Engineer: The target is hypoxanthine-guanine phosphoribosyltransferase from Alcanivoracaceae.

Target sequence: MSIADDVQKELMQVRREAIELHSSDQVQEAIAKLAFAVTEAYSGKVPVFVTIMNGGMIFAAELVKRLDFPLEMDYLHASRYLGETTGGDVEWLVTPNASLAGRHVLIVDDILDVGTTLLSIIRACEAQGAASVKTCVLVDKQHDRKAEPGLKADFTALEAADHYLFGMGMDYKGFWRNAPGIYAVKEGNE

Starting minibinder: SEEEKIPIQAIQILLAVALQKAKNNPDKKKGKEMKKKVKELKKKLKKPGTADEVFEIVKKLVQQ

Predicted starting complex, target first:
């Protein structure tokens, strides 16, 4: 059996045994409702809509299609600039074309888990002189390990219990970001 | 007091922003000076107790 066959078998088993927390239809309904709130806050402000890659990509695409007002799309990504073969060196890549000074910034990500990276991104955007910085997540994972007590995103589509989640950008070991709903890995498979 | 600490990741993001501004700087001399400063700050950040100082310097660089 090839390595690809073994990986395929494990990944299909994880998907089959996962618990569906929110269907694709439930996710899309939540995003549609969220889009009304985002529109109310940002229509007329020409915000910079900053996607956190890769996890935020799918949620951000589904959300932004529902925002019928001018905005500038941008992204922030940690990537291996000179090669993925060097054992995990990560360099922060910041999109160079948008100056954030004086701008209204909406940071868009798949999940608020602990929130350490999200807080760092907020602080970096503020230090660049943004007029405002707010956050938007598909999922707020409910637990007591937040980076700060009471940490919440400004816009949250869904809440989920403290499980290992995948789908809609959230991954299982780099896989299943493309799963259409929100799933919890079965206990014992974590 | 730990609540007031600047996250290292925030400083790393700002250093990446500063490097990008240096690369895109229409003043070639200024761009080179900024690149050298960014390299110097990245090295300094590896030493304990330097985060607040590096943050204040890189914040000024990105606001230029």
């Amino acid at each position: 059996m090839s390595i690809a066959d073994d990986v395929q078998k494990e990944l299909m088993q994880v998907r089959r045994e996962a618990i569906e927390l929110h269907s694709s239809d439930q996710v899309q309904e939540a995003i549609a409702k969220l889009a009304f709130a985002v529109t109310e806050a940002y229509s007329g402000k020409v915000p910079v809509f900053v996607t956190i890659m890769n996890g935020g990509m799918i949620f951000a695409a589904e959300l932004v299609k529902r925002l019928d007002f001018p905005l500038e799309m941008d992204y922030l990504h940690a990537s291996r600039y000179l090669g993925e073969t060097t054992g995990g060196d990560v360099e922060w890549l910041v999109t160079p074309n948008a100056s954030l000074a004086g701008r209204h910034v909406l940071i868009v990500d798949d999940i608020l888990d602990v929130g350490t990276t999200l807080l760092s991104i907020i602080r970096a955007c503020e230090a660049q002189g943004a007029a405002s910085v707010k956050t938007c997540v598909l999922v707020d994972k409910q637990h007591d390990r937040k980076a700060e007590p009471g940490l919440k995103a400004d816009f949250t589509a869904l809440e989920a219990a403290d499980h290992y989640l995948f789908g809609m950008g959230m991954d299982y070991k780099g896989f299943w970001r493309n799963a259409p709903g929100i799933y919890a890995v079965k206990e014992g498979n974590e | 007091s730990e609540e007031e600490k600047i996250p290292i990741q925030a400083i790393q993001i700002l250093l990446a922003v500063a490097l990008q501004k240096a690369k895109n700087n229409p003043d070639k001399k200024k761009g080179k000076e900024m690149k050298k400063k960014v390299k110097e700050l990245k090295k300094k950040l590896k030493k304990p107790g330097t985060a607040d100082e590096v943050f204040e310097i890189v914040k000024k660089l990105v606001q230029q």

Analyst: All structures and binding effects here are computed predictions, not experimental measurements.

Engineer: Binder L14, in helix 1, rests against target A124, A127 and Q128. What does L14→E do?

Analyst: It is predicted to be severely damaging, and no reliable pose emerges. Leucine suits the small, nonpolar alanines, whereas glutamate would probably bury a charge without a partner.

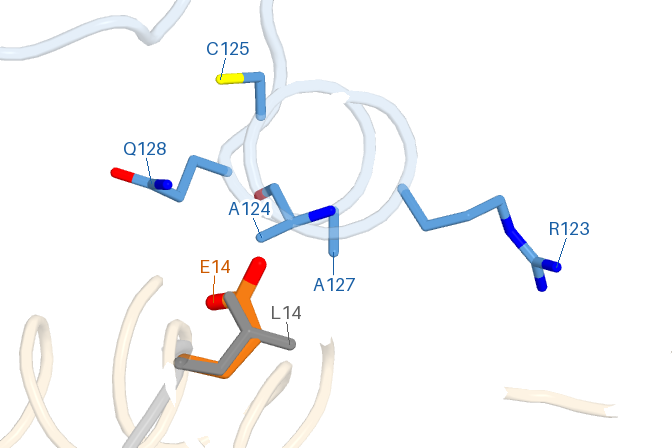
L14→E, overlaid on the earlier pose near target A124, A127 and Q128, with the old side chain gray, the new one orange and target residues blue. These views use one predicted model apiece and draw its polar contacts as dashes; the discussion ignores those that don't recur across predictions.

Engineer: One turn earlier, binder A10 sits against target S120. What about A10→K?

Analyst: That variant is far less likely to bind, by the model, which cannot place it with confidence. Lysine is probably too long for a spot so close to the target helix.

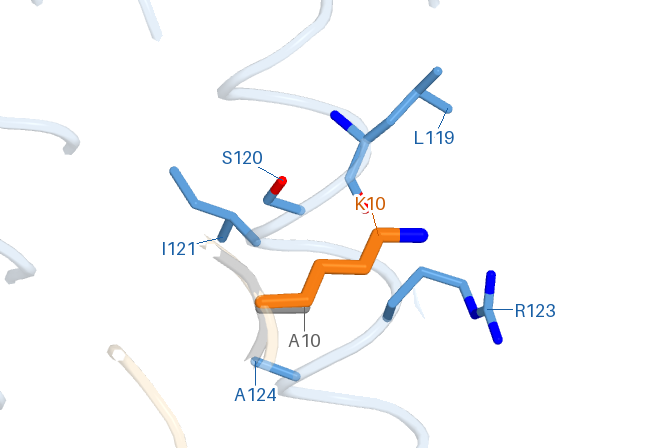
A10→K, overlaid on the earlier pose near target S120, R123 and A124.

Engineer: Binder Q20, further along helix 1, contacts target P96. And Q20→S?

Analyst: The substitution is predicted to improve binding and enters the baseline. Serine only grazes P96. Binder Q9 loses target T117, but binder E2 gains contact with target V114 and a hydrogen bond to T116, which binder I6 also meets. The shorter side chain may let the helix settle differently.

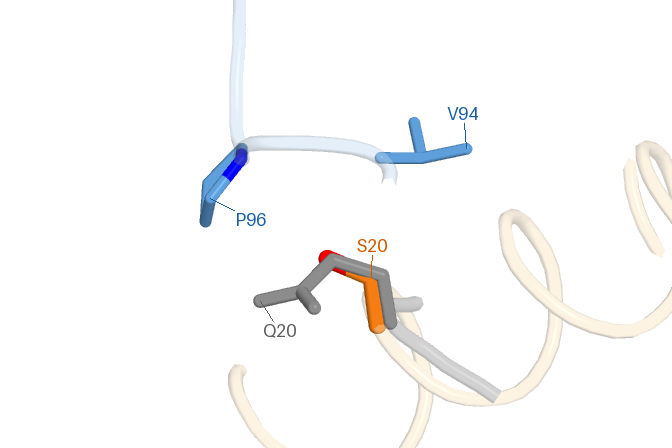
Q20→S beside target V94 and P96.

Engineer: Binder E3, near the start of helix 1, brushes target A147 and E148. How does E3→I fare?

Analyst: It is predicted to impair binding. Isoleucine finds no lasting partner. Binder Q9 regains its hydrogen bond to target T117, but binder E2 and I6 lose their new contacts. A branched, nonpolar residue may suit this exposed helix end poorly.

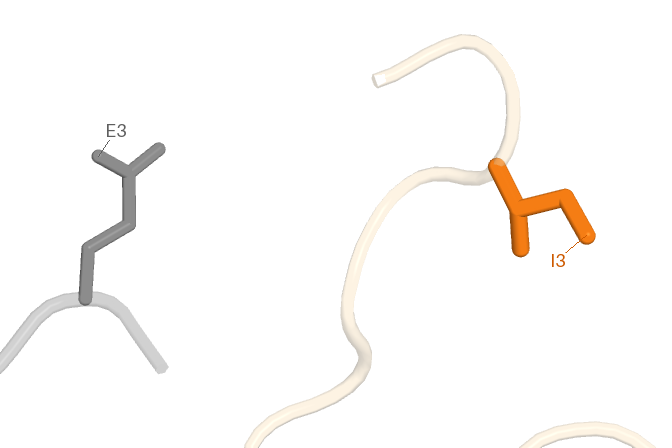
E3→I, with the old binder overlaid on the new pose and no target residue close enough to draw.

Engineer: Binder A22, in helix 1, has no stable contact with the target. What happens with A22→G?

Analyst: This is predicted to be advantageous, so the baseline now carries Q20→S and A22→G. Glycine makes no stable contact either, leaving the gain unexplained.

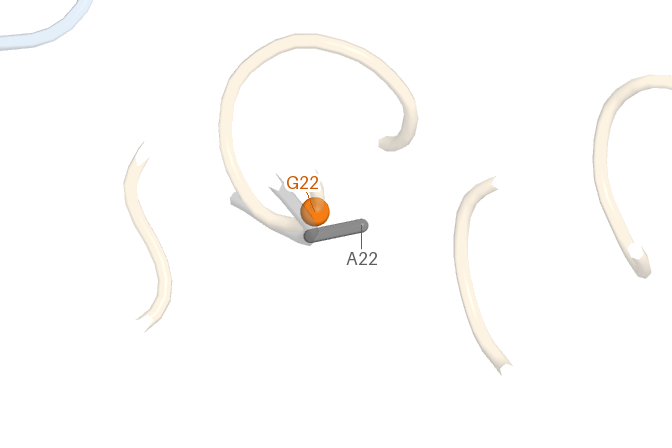
A22→G, with no target residue close enough to draw.

Engineer: Binder A16 in helix 1 grazes target W92, and binder K59 in helix 3 leans on target A127. What about A16→S with K59→F?

Analyst: Together they are predicted to impair binding heavily, leaving no trustworthy pose. Serine favors helices less than alanine, and phenylalanine is bulkier than lysine, but neither can be singled out.

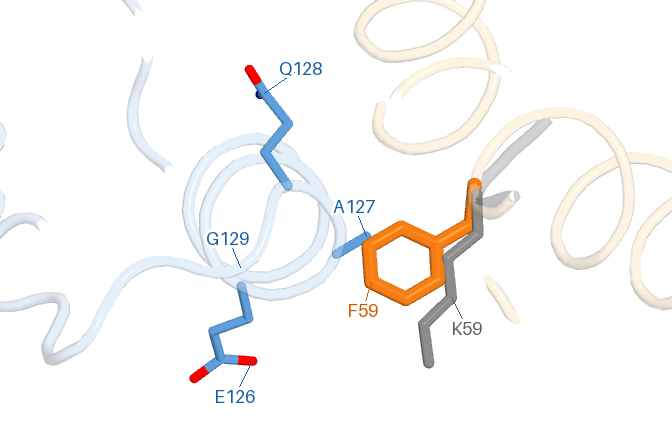
K59→F, overlaid on the earlier pose near target E126, A127, Q128 and G129.

Engineer: Binder E2 touches target V114 and hydrogen-bonds to T116. What does E2→M give?

Analyst: By the model, binding becomes much less likely. Methionine holds no stable contact, and binder I6 loses target T116, L119 and its backbone hydrogen bond to S120. Glutamate's bond probably helps pin down this end of the helix.

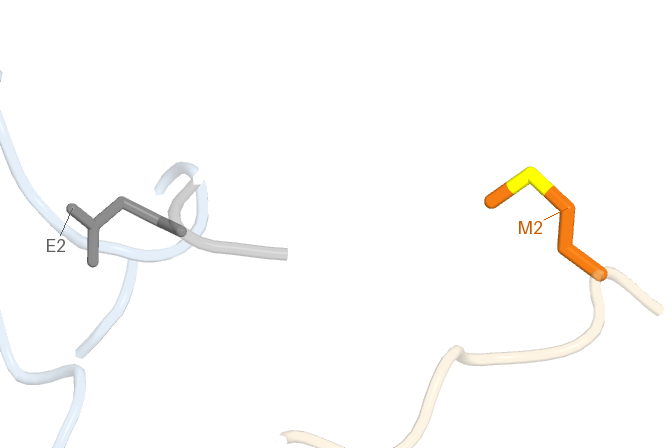
E2→M, with the old binder overlaid on the new pose and no target residue close enough to draw.

Engineer: Binder D52, in helix 3, has no lasting target partner. How does D52→E compare?

Analyst: It is predicted to be highly damaging, although the charge is unchanged. Glutamate also lacks a partner. Binder E4 gains a salt bridge to target R123, while binder E2 loses target V114 and T116, and binder I6 loses T116. Why this distant substitution shifts helix 1 is unclear.

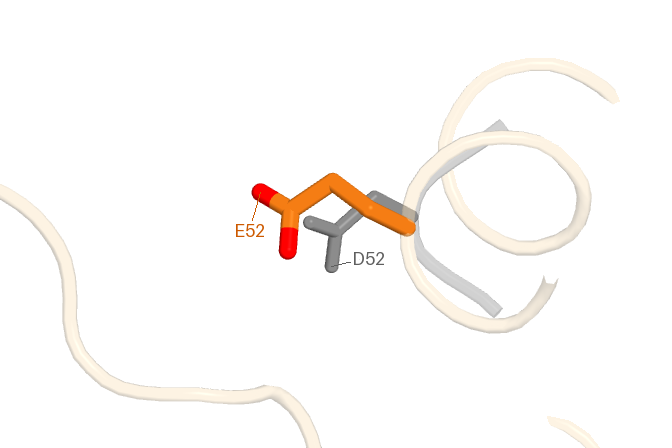
D52→E, with no target residue close enough to draw.

Engineer: Binder P7 in helix 1 lightly touches target R123, and binder K37 in helix 2 has no stable target contact. What about P7→T with K37→R?

Analyst: The pair is predicted to improve binding, and both join the baseline. Binder T7 hydrogen-bonds to R123, while binder R37 remains unengaged. Binder E3 gains a salt bridge to R123, binder E2 trades target V114 for A147, and binder I6 leaves target T116. Replacing proline with a hydroxyl-bearing residue plausibly helps both the helix and the interface, but neither substitution is tested alone.

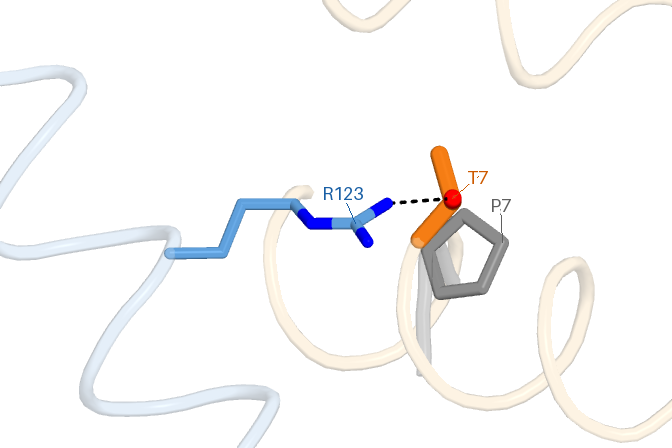
P7→T beside target R123.

Engineer: Binder I6 now lies against target L119 and S120, with a backbone hydrogen bond to S120. And I6→T?

Analyst: That variant is less likely to bind, by the model. Threonine keeps those contacts, but binder E2 loses target A147, and binder E3 and A10 lose target R123. Isoleucine's larger nonpolar surface probably seats the helix better against L119.

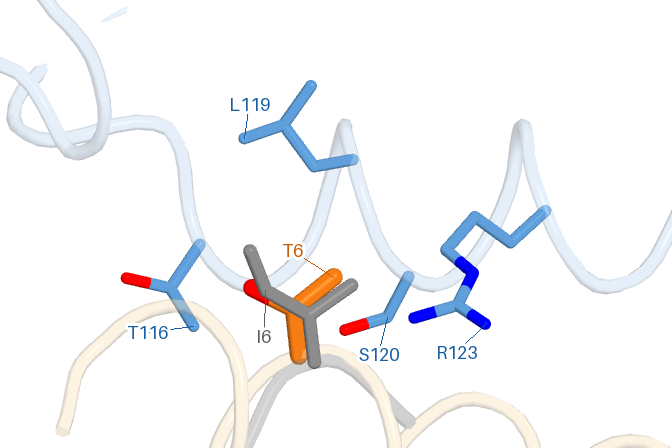
I6→T among target T116, L119, S120 and R123.

Engineer: Binder E2 bonds to target T116 and touches A147, while binder V17 meets target Q128. What do E2→H and V17→R do together?

Analyst: They are predicted to be damaging. Histidine keeps A147 and hydrogen-bonds to its backbone, but drops T116. Arginine leaves Q128 to bond with the backbone of target P96 and N97. The new bonds apparently fail to replace the old contacts, though either substitution could be responsible.

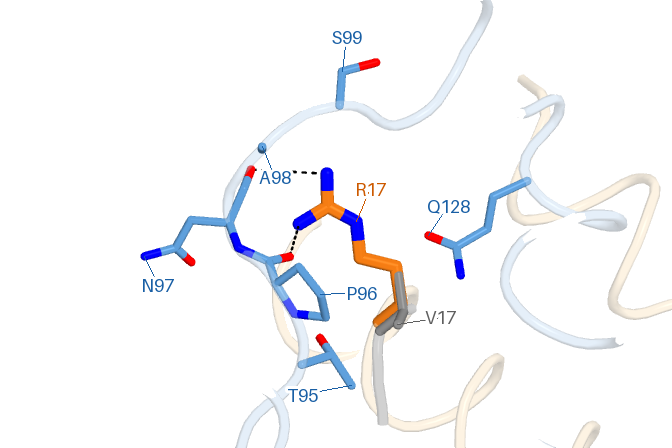
V17→R near target P96, N97 and Q128.

Engineer: In this baseline, neither binder Q12 nor A16, both in helix 1, holds a stable target contact. What about Q12→F with A16→F?

Analyst: Predicted binding is impaired. Binder F12 skims target W92, binder F16 lies against target W92, L93 and V94, and binder I6 regains target T116. These added contacts do not explain the loss, although the rings might add strain or exposed nonpolar surface.

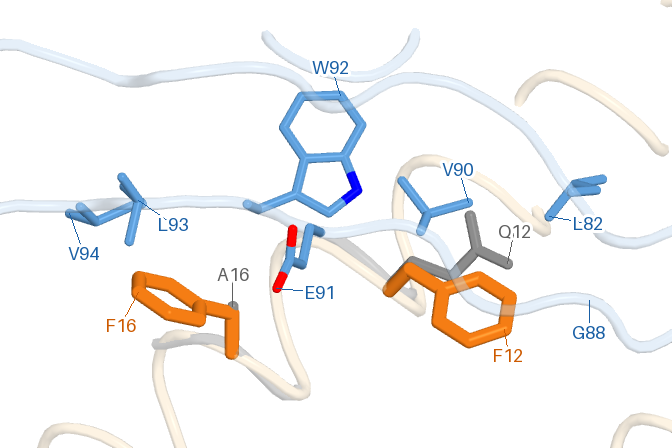
Q12→F and A16→F near target W92, L93 and V94.

Engineer: Binder E3 forms a salt bridge with target R123. What does E3→K do?

Analyst: It is predicted to be tolerated, with essentially no change, and the baseline keeps E3. Lysine has no lasting partner, so the bridge seems dispensable. Taken with E3→I on an earlier baseline, this suggests that a flexible polar side chain matters more here than its charge.

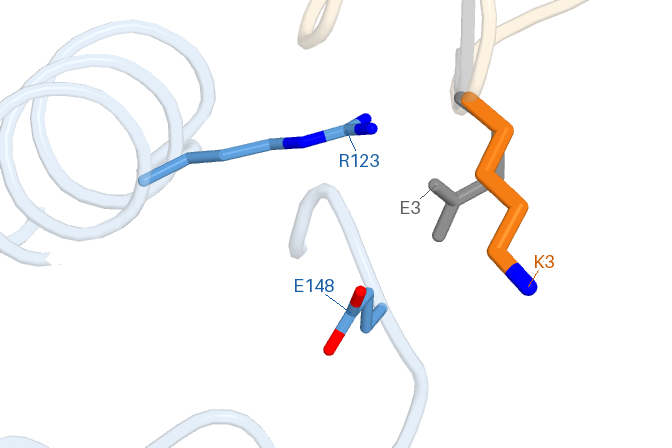
E3→K near target R123 and E148.

Engineer: Binder K42 in helix 2 grazes target E91, and binder F55 in helix 3 presses on target R123 and A127. How about K42→R with F55→L?

Analyst: The model makes this variant less likely to bind. Neither new residue keeps a stable contact, although binder I6 picks up target T116. Leucine may lack the ring's reach, but K42→R could also contribute.

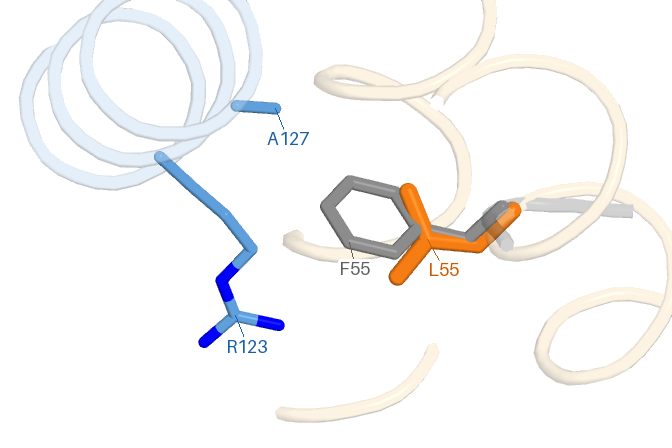
F55→L near target R123 and A127.

Engineer: Binder Q9, in helix 1, hydrogen-bonds to target T117 and S120 and rests on S120. What if Q9→W accompanies E2→T, at the binder's link to target T116 and A147?

Analyst: The combination is predicted to impair binding. Threonine only brushes T116 and A147. Tryptophan covers target T116, T117 and S120 without those hydrogen bonds, and binder K5 gains contact with T116. This hydroxyl-rich patch seems to prefer polar partners, though the two effects cannot be separated.

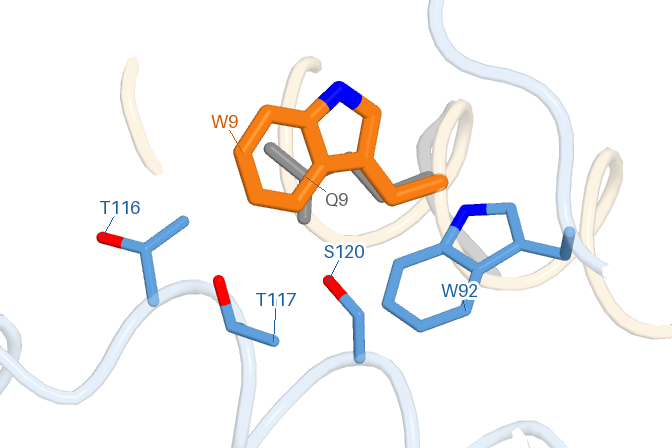
Q9→W among target W92, T116, T117 and S120.

Engineer: Back at binder F55, against target R123 and A127, what does F55→I do alone?

Analyst: It is predicted to be damaging. Like leucine, isoleucine keeps no stable contact. Being nonpolar appears insufficient here, and the long, flat ring is probably what reaches the target helix.

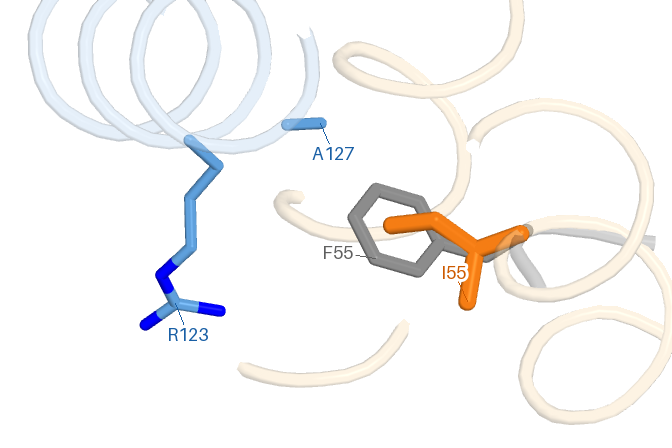
F55→I near target R123 and A127.

Engineer: Binder I13, in helix 1, nestles among target L76, S120, I121 and A124, and binder K59 touches target A127. What about I13→M with K59→N?

Analyst: Binding is far less likely, by the model. Methionine keeps I121 and A124 but exchanges L76 and S120 for target W92, while asparagine retains A127. Binder Q9's backbone bonds to W92, binder Q12 bonds to target D89, and binder V17 meets target T95. Helix 1 seems to shift, perhaps because methionine fits differently, but K59→N may share the blame.

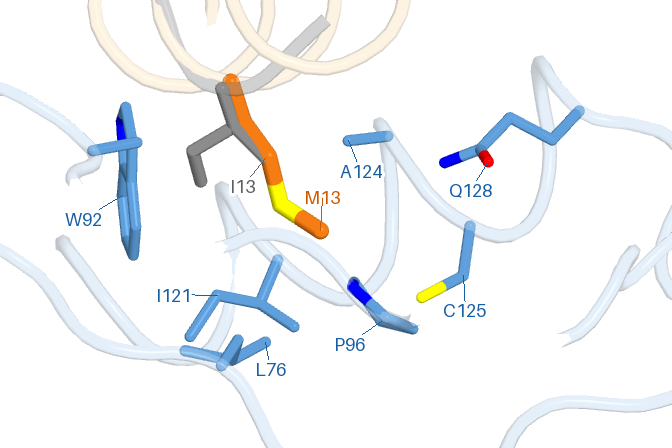
I13→M among target L76, W92, I121 and A124.

Engineer: Which design is best overall, and what does this target want?

Analyst: It carries P7→T, Q20→S, A22→G and K37→R. It has a confident modelled interface and is predicted to be far more likely to bind than the start.

Final sequence: SEEEKITIQAIQILLAVALSKGKNNPDKKKGKEMKKRVKELKKKLKKPGTADEVFEIVKKLVQQ

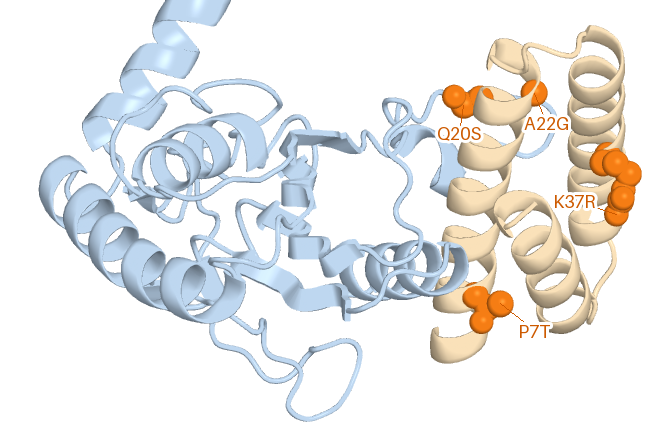
The final complex, with the target pale blue, the binder pale orange and side chains that differ from the start as orange spheres.

Analyst: The predictions favor binder helix 1 lying along the target helix from T116 to Q128, with nonpolar binder I6, I13, L14 and V17 and a small A10. They favor hydrogen-bonding side chains from binder E2 to target T116, binder Q9 to target T117 and S120, and binder T7 to target R123. From binder helix 3, aromatic F55 covers target R123 and A127, K59 touches A127, and Q63 bonds to its backbone. Support for T7, Q9, I13, V17 and K59 comes from paired substitutions, and Q63 is untested.

At other binder positions, the predictions favor serine at 20, glycine at 22, aspartate at 52 and a flexible residue of either charge at 3. They argue against lysine at 10, glutamate at 14, methionine at 2, smaller side chains at 6 or 55, and paired aromatic rings at 12 and 16.